# Designing a nanobody against a winged helix-turn-helix domain

The target is a winged helix-turn-helix domain-containing protein, possibly just one domain of it.

Target sequence: MNQNQQILNYMLEGNKITPLEALQKFNCLRLGARIWDLEKEYPALKIKHDLIEVESGKHVAEYSIEDLTLLLRSKTCK

Starting nanobody sequence: EVQLQASGGGLVQAGGSLRLSCAASGRTSSIAVTAWFRQAPGKEREFVTAIQSRGGKTSYTDSVKGRFTISRDNAKNTVYLEMNSLKPEDTAVYYCATWTSSSGGRLPIGDLISYWGQGTQVTVSS

Predicted starting complex, target first:
């Protein structure tokens, strides 16, 4: 499973992800680029882009799945 | 590896309520998302609602917002669909489905596994 799929699955499980978590969990140095890849590969995927403030006063990105409706409607029956 | 049992359907008058259950067994720890779909006679299967396994985030199709509520009981590995203010156009066979993920990186991104339960009939009379 490549980094794009690891990050997608992590978010599909209901998790939010920051660059630090992506590095720690998936050895991913460029989370923003992976999010952009996912948005291109899955145009119906609604990924929420948040900026959160950390203790240093800096802002970091936090990503999560916003809307599963469009992604899920393409799944077929048994 | 995952088996789903949908239940709770029936006949109800317009304005009434029903609660559907989707009980999961097998490798339930791999379930990422559980969803309800429905199929009315002569129509394509359509998405109704979904709940993510962690965090409990929910999604609803517009036609059921405010009337339907999806929830999980982790102890029973069961997802519920509470349907209120039912309308004749809600008449359909309702299916629950799960998408699972593999931990680790061995599968291509498009290989989320889906499992489907048997349908349960919901009939809303006017």
């Amino acid at each position: 499973m490549n980094q794009n799929q690891q990050i997608l699955n992590y978010m599909l499980e209901g998790n939010k992800i920051t660059p630090l978590e992506a590095l720690q969990k998936f050895n991913c140095l460029r989370l923003g680029a992976r999010i952009w890849d996912l948005e291109k590969e899955y145009p119906a995927l609604k990924i929420k882009h948040d900026l959160i403030e950390v203790e240093s006063g800096k802002h970091v990105a936090e990503y999560s799945i916003e809307d599963l409706t469009l992604l899920l409607r393409s799944k077929t029956c048994k | 590896e995952v088996q789903l049992q949908a239940s709770g359907g029936g006949l109800v008058q317009a304005g009434g309520s029903l609660r559907l259950s989707c009980a999961a067994s097998g490798r339930t720890s791999s379930i990422a998302v559980t969803a309800w779909f429905r199929q009315a006679p002569g129509k394509e299967r359509e998405f109704v609602t979904a709940i993510q396994s962690r965090g409990g985030k929910t999604s609803y199709t517009d036609s059921v917002k405010g009337r339907f509520t999806i929830s999980r009981d982790n102890a029973k590995n069961t997802v519920y669909l509470e349907m209120n203010s039912l309308k004749p156009e809600d008449t359909a066979v309702y299916y629950c489905a799960t998408w699972t993920s593999s931990s680790g990186g061995r599968l291509p991104i498009g290989d989320l596994i889906s499992y489907w339960g048997q349908g349960t009939q919901v009939t809303v009379s006017s």

The site is mostly helical, spanning target residues near Q5 to E13, E41 and L68 to R73, plus neighboring loops. Numbering is sequential along each chain, without an antibody scheme, and all substitutions are in the binder.

Structures and outcomes alike are computed by comparing predicted interfaces; nothing is measured. Each variant is built on the best so far, called the working design. The start has no reliable binding pose.

## Variant 1

Q: What do Q to T at position 52, K to D at 57 and T to V at 100 do to affinity?

A: They reduce predicted affinity. Neither this variant, altered in CDR2 and CDR3, nor the start docks convincingly, so contacts cannot explain why.

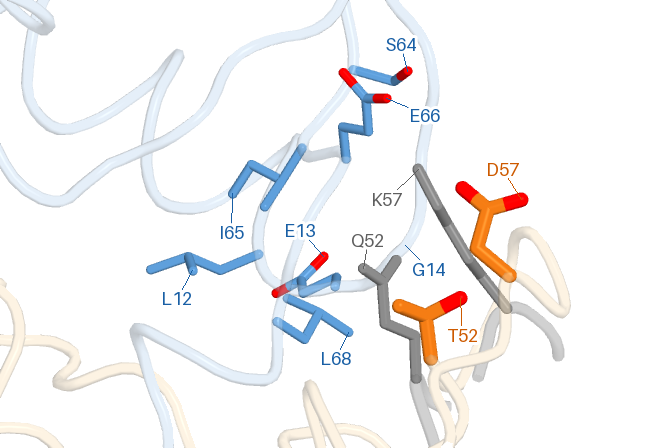
Substitutions at 52 and 57 near target L12, E13 and E66, with old side chains gray, new ones orange and target residues blue. These views use one predicted model apiece and draw its polar contacts as dashes; the discussion ignores those that don't recur across predictions.

## Variant 2

Q: True or false: R to D at position 54 and S to R at 59 change binding very little.

A: False; modelled binding deteriorates. These CDR2 substitutions reverse one charge and add another, but there is still no dependable pose to interpret.

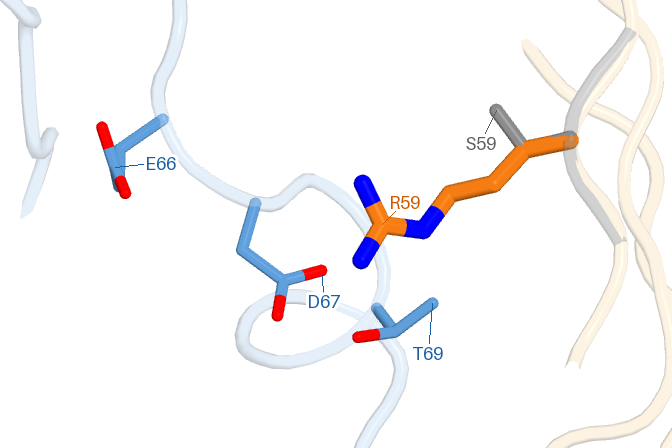
S to R at 59 near target E66, D67 and T69, with the old binder superposed on the new pose.

## Variant 3

Q: Is affinity likely to rise or fall with A to L at position 32 and S to I at 102?

A: It is predicted to rise, and this becomes the working design. A credible pose emerges, with L32 in CDR1 packing against target N9, L12 and E13. I102 in CDR3 makes no consistent contact, so leucine's longer nonpolar reach is the likelier cause, though it is not tested alone.

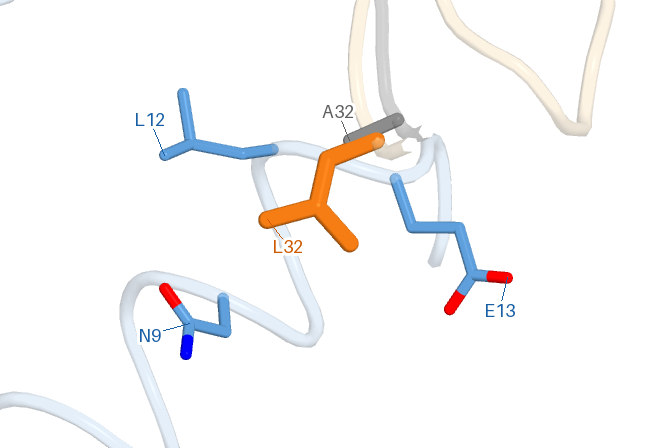
A to L at 32 beside target N9, L12 and E13.

## Variant 4

Q: Would L to S at position 107, I to G at 109 and G to D at 110 make a stronger or weaker binder?

A: Weaker, by prediction, and the pose becomes uncertain. In the working design's CDR3, L107 has no lasting contact, I109 rests on target L8, Y42 and L71, and the G110 backbone hydrogen-bonds to target K75. Losing that nonpolar packing may be costly in this setting.

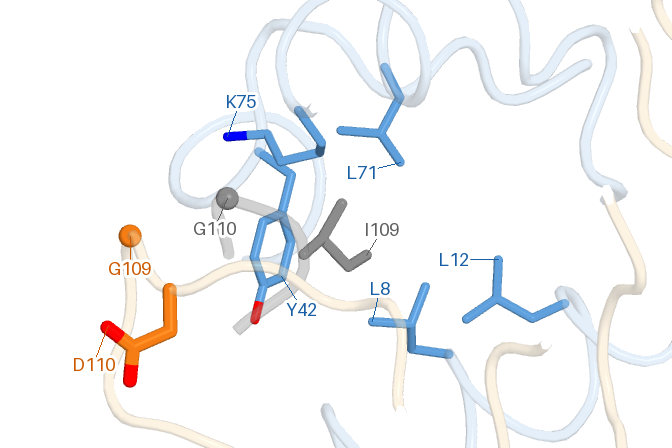
Substitutions at 109 and 110, overlaid on the earlier pose near target L8, Y42, L71 and K75.

## Variant 5

Q: With L to W at position 32, R to K at 54 and I to A at 109, is binding weaker or stronger?

A: Most likely far weaker, with no trustworthy pose. Binder R54 normally packs on target E13, forming a salt bridge and a backbone hydrogen bond with it. Lysine keeps the charge but changes the geometry, while tryptophan may crowd the L32 site and alanine shortens the reach of 109.

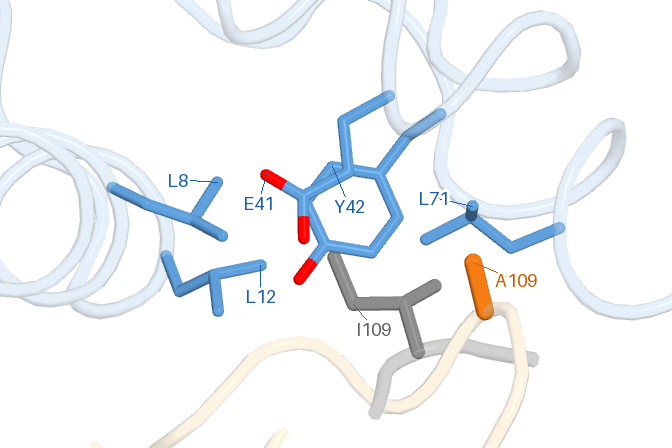
I to A at 109 near target L8, Y42 and L71.

## Variant 6

Q: Do Q to N at position 52, R to G at 54 and G to S at 105 leave affinity intact?

A: No, predicted affinity drops sharply and docking becomes unreliable. Binder Q52 hydrogen-bonds to the backbone of target M11 and L12, which the shorter asparagine may not reach. Glycine at 54 cannot form a salt bridge, and serine may disturb the backbone hydrogen bond from binder G105 to target Q5.

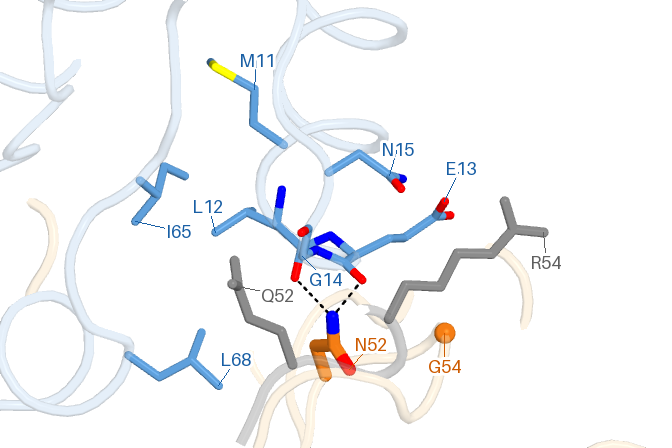
Substitutions at 52 and 54 near target M11, L12, E13 and G14.

## Variant 7

Q: How do L to Y at position 32, S to T at 101 and I to M at 109 affect affinity?

A: They greatly reduce computed affinity, leaving no settled pose. Binder S101 only grazes target M1 and N9, so suspicion falls on the packing positions, where tyrosine is bulkier and methionine more flexible than the residues they replace.

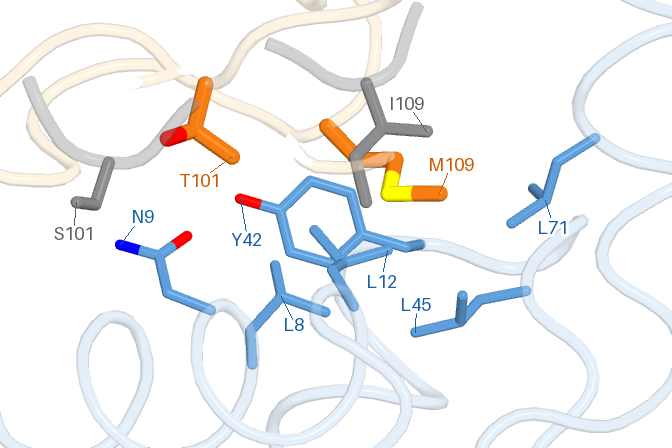
Substitutions at 109 and 101 near target L8, N9, Y42 and L71.

## Variant 8

Q: True or false: L to H at position 32, I to F at 109 and G to H at 110 hardly alter binding.

A: False; predicted binding deteriorates and the pose is doubtful. Rigid rings replace two aliphatic packing residues and the glycine that bonds to target K75. Any of them could fit poorly.

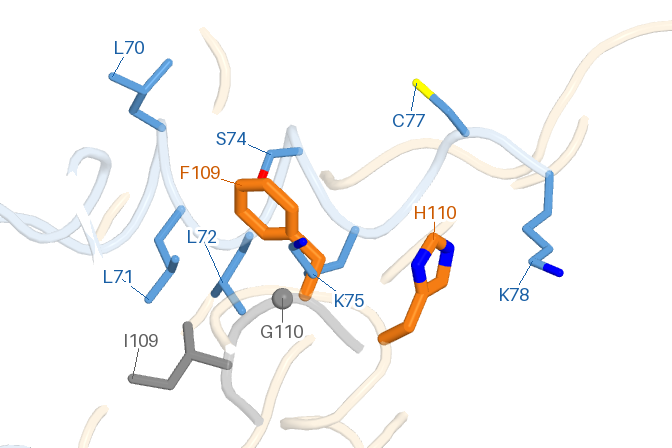
Substitutions at 109 and 110, placed on the earlier pose near target L71, L72 and K75.

## Variant 9

Q: Assess whether I to V at position 31, G to Y at 55 and G to D at 105 gain or lose affinity.

A: They are expected to lose a great deal, and no clear pose remains. Binder I31 has no regular contact, G55 brushes target G14, and G105 bonds to target Q5. Replacing the glycines may restrict the shapes available to CDR2 and CDR3.

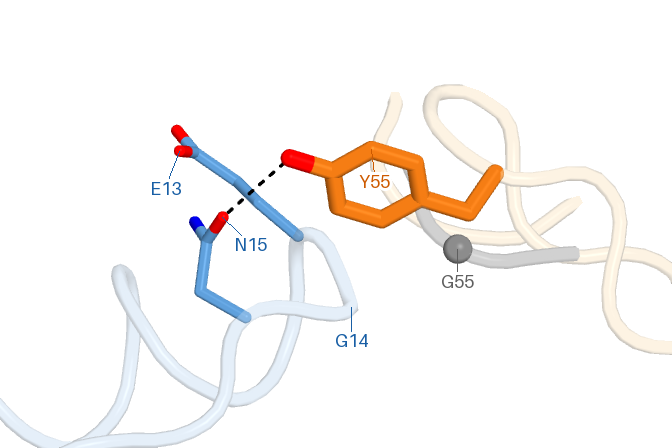
G to Y at 55 near target E13, G14 and N15.

## Variant 10

Q: Given A to I at position 50 and S to N at 59, would you call the binder stronger or weaker?

A: Much weaker in the model, without convincing docking. In CDR2, S59 hydrogen-bonds to target D67 and the L68 backbone, while A50 just reaches target L72. Both replacements are larger, suggesting limited room at one or both positions.

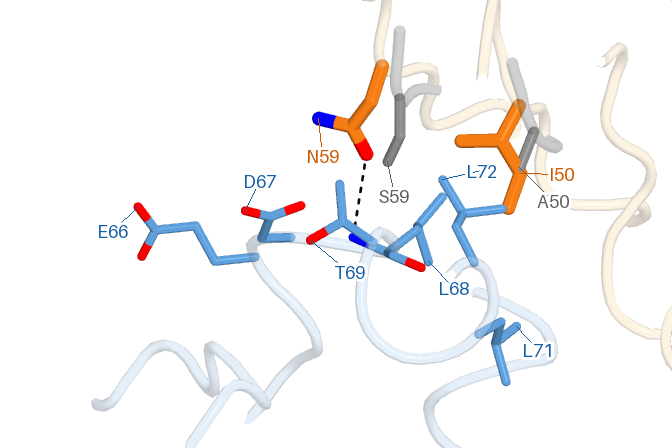
Substitutions at 59 and 50 near target D67, L68 and L72.

## Variant 11

Q: Would R to F at position 54, G to L at 104 and G to I at 110 weaken or strengthen binding?

A: They are predicted to weaken it greatly, leaving the pose unresolved. Phenylalanine cannot form a salt bridge with target E13. The other substitutions add bulk where binder G104 skims target M1 and G110 bonds to target K75.

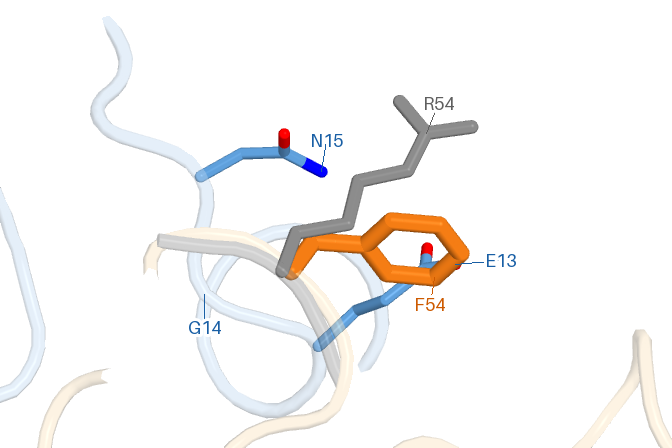
R to F at 54, superposed on the earlier pose near target E13, G14 and N15.

## Variant 12

Q: Does affinity survive S to T at position 53, G to L at 55 and I to N at 113?

A: No, computed affinity drops, as does confidence in the pose. The binder's S53 backbone hydrogen-bonds to that of target E13, and larger residues at 53 and 55 may distort this loop. Asparagine also makes position 113 polar where it lightly touches target L72.

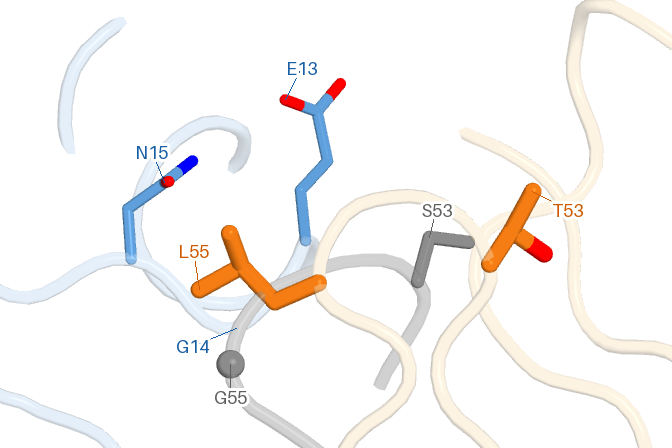
Substitutions at 55 and 53 near target E13, G14 and N15.

## Variant 13

Q: What happens to affinity with G to Q at position 55 and D to Y at 111?

A: Predicted affinity falls, with no reliable pose. Binder G55 has only marginal contact and D111 none that persists, so contacts explain little. Every replacement of G55 accompanies a loss, hinting that the loop favors glycine.

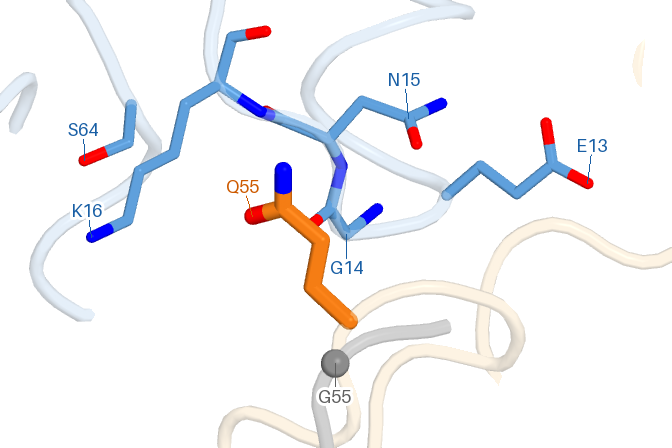
G to Q at 55, laid on the earlier pose near target E13, G14 and N15.

## Variant 14

Q: True or false: W to A at position 99, L to S at 107 and G to D at 110 change binding very little.

A: False; predicted binding improves greatly, and all three enter the working design. In CDR3, A99 gives up tryptophan's packing on target L12 and L72, while S107 grazes target Q5, E41 and Y42. D110 only brushes target K75, which now hydrogen-bonds to the binder's I109 backbone, and binder L112 gains packing on target L71.

Removing bulk may let CDR3 settle better. The same S107 and D110 appear in variant 4, so their value may depend on their neighbors.

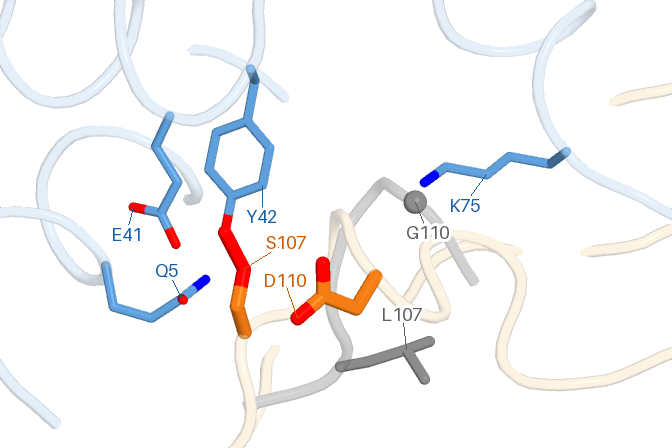
Substitutions at 110 and 107 near target Q5, E41, Y42 and K75.

## Variant 15

Q: Are K to S at position 57, I to S at 102 and I to G at 109 likely to gain or lose affinity?

A: They gain predicted affinity and are carried forward. S57 loses lysine's packing and hydrogen bond with target E66, S102 only skims target M1, and G109 gives up the contacts with target L8, Y42, L71 and K75.

However, the pose shifts: binder R106 hydrogen-bonds to target Q5 and N9, and binder P108 packs on target E41, although framework R45 leaves target C77. Glycine may permit this rearrangement. The substitutions at 107, 109 and 110 that lose in variant 4 now belong to an improved design, perhaps because W99 is gone.

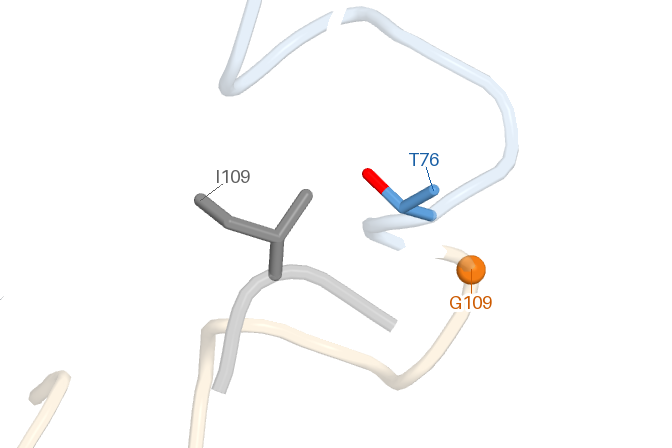
I to G at 109 with target T76, the old binder superposed on the new pose.

## Variant 16

Q: Would L to Q at position 32, R to K at 54 and S to G at 102 give a stronger or weaker binder?

A: Far weaker, by prediction, with uncertain docking. Binder S102 has little contact to lose. More plausibly, polar glutamine packs poorly against target L12, or lysine fails to reproduce arginine's hold on target E13.

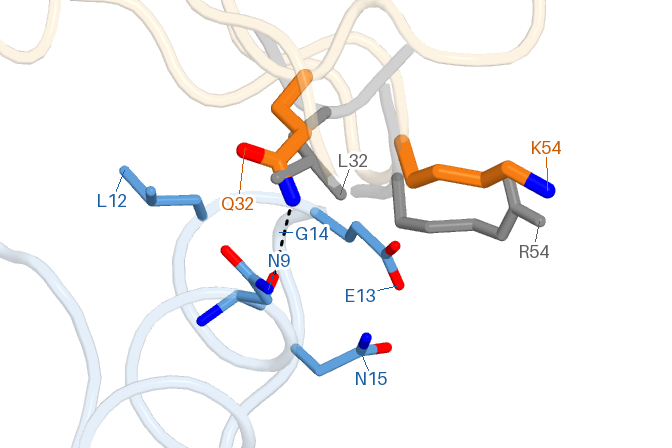
Substitutions at 54 and 32 near target N9, L12 and E13.

## Variant 17

Q: With A to F at position 50, R to F at 106 and I to F at 113, is binding weaker or stronger?

A: Most likely much weaker, and no credible pose survives. Phenylalanine at 106 cannot make arginine's hydrogen bonds to target Q5 and N9. Rings at 50 and 113 may also crowd target L72, against which binder I113 packs.

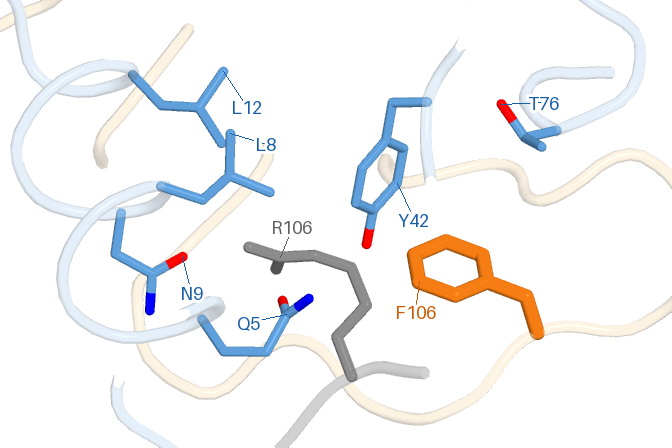
R to F at 106, overlaid on the earlier pose near target Q5, N9 and L12.

## What the target wants

The best design is variant 15, with a confidently modelled interface and far better predicted binding than the start.

Final sequence: EVQLQASGGGLVQAGGSLRLSCAASGRTSSILVTAWFRQAPGKEREFVTAIQSRGGSTSYTDSVKGRFTISRDNAKNTVYLEMNSLKPEDTAVYYCATATSSSGGRSPGDDLISYWGQGTQVTVSS

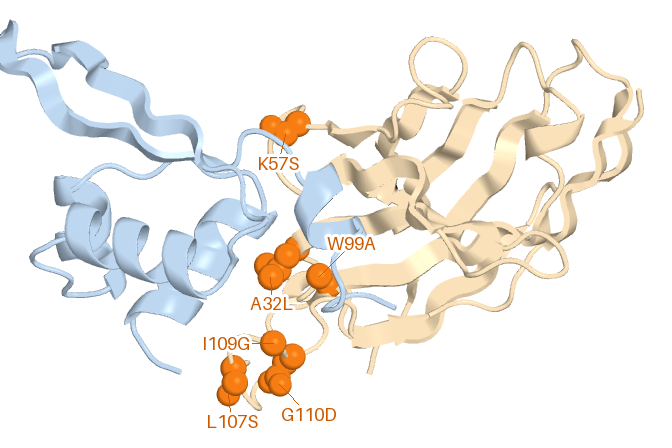
The final complex, with the target pale blue, the binder pale orange and side chains differing from the start as orange spheres.

The predictions favor a binder that grips target M11 to G14 with leucine at 32 for packing, glutamine at 52 for hydrogen bonds to the backbone, and arginine at 54 for the salt bridge to E13. Binder S53 adds a backbone hydrogen bond.

Nonpolar binder residues cover the target's leucines: V33 on L12 and L68, framework F47 and I113 on L72, and L112 on L71. A small polar side chain at 59 suits the target's L68 backbone, while binder R106 bonds to target Q5 and N9 and binder P108 rests on target E41.

The predictions disfavor aromatic or polar replacements at 32, replacing R54 even with lysine, and added bulk at 50 or 55. Small residues at 99, 107 and 109 are favored together, even at the cost of some packing. Because every variant combines substitutions, these preferences for individual positions remain inferences.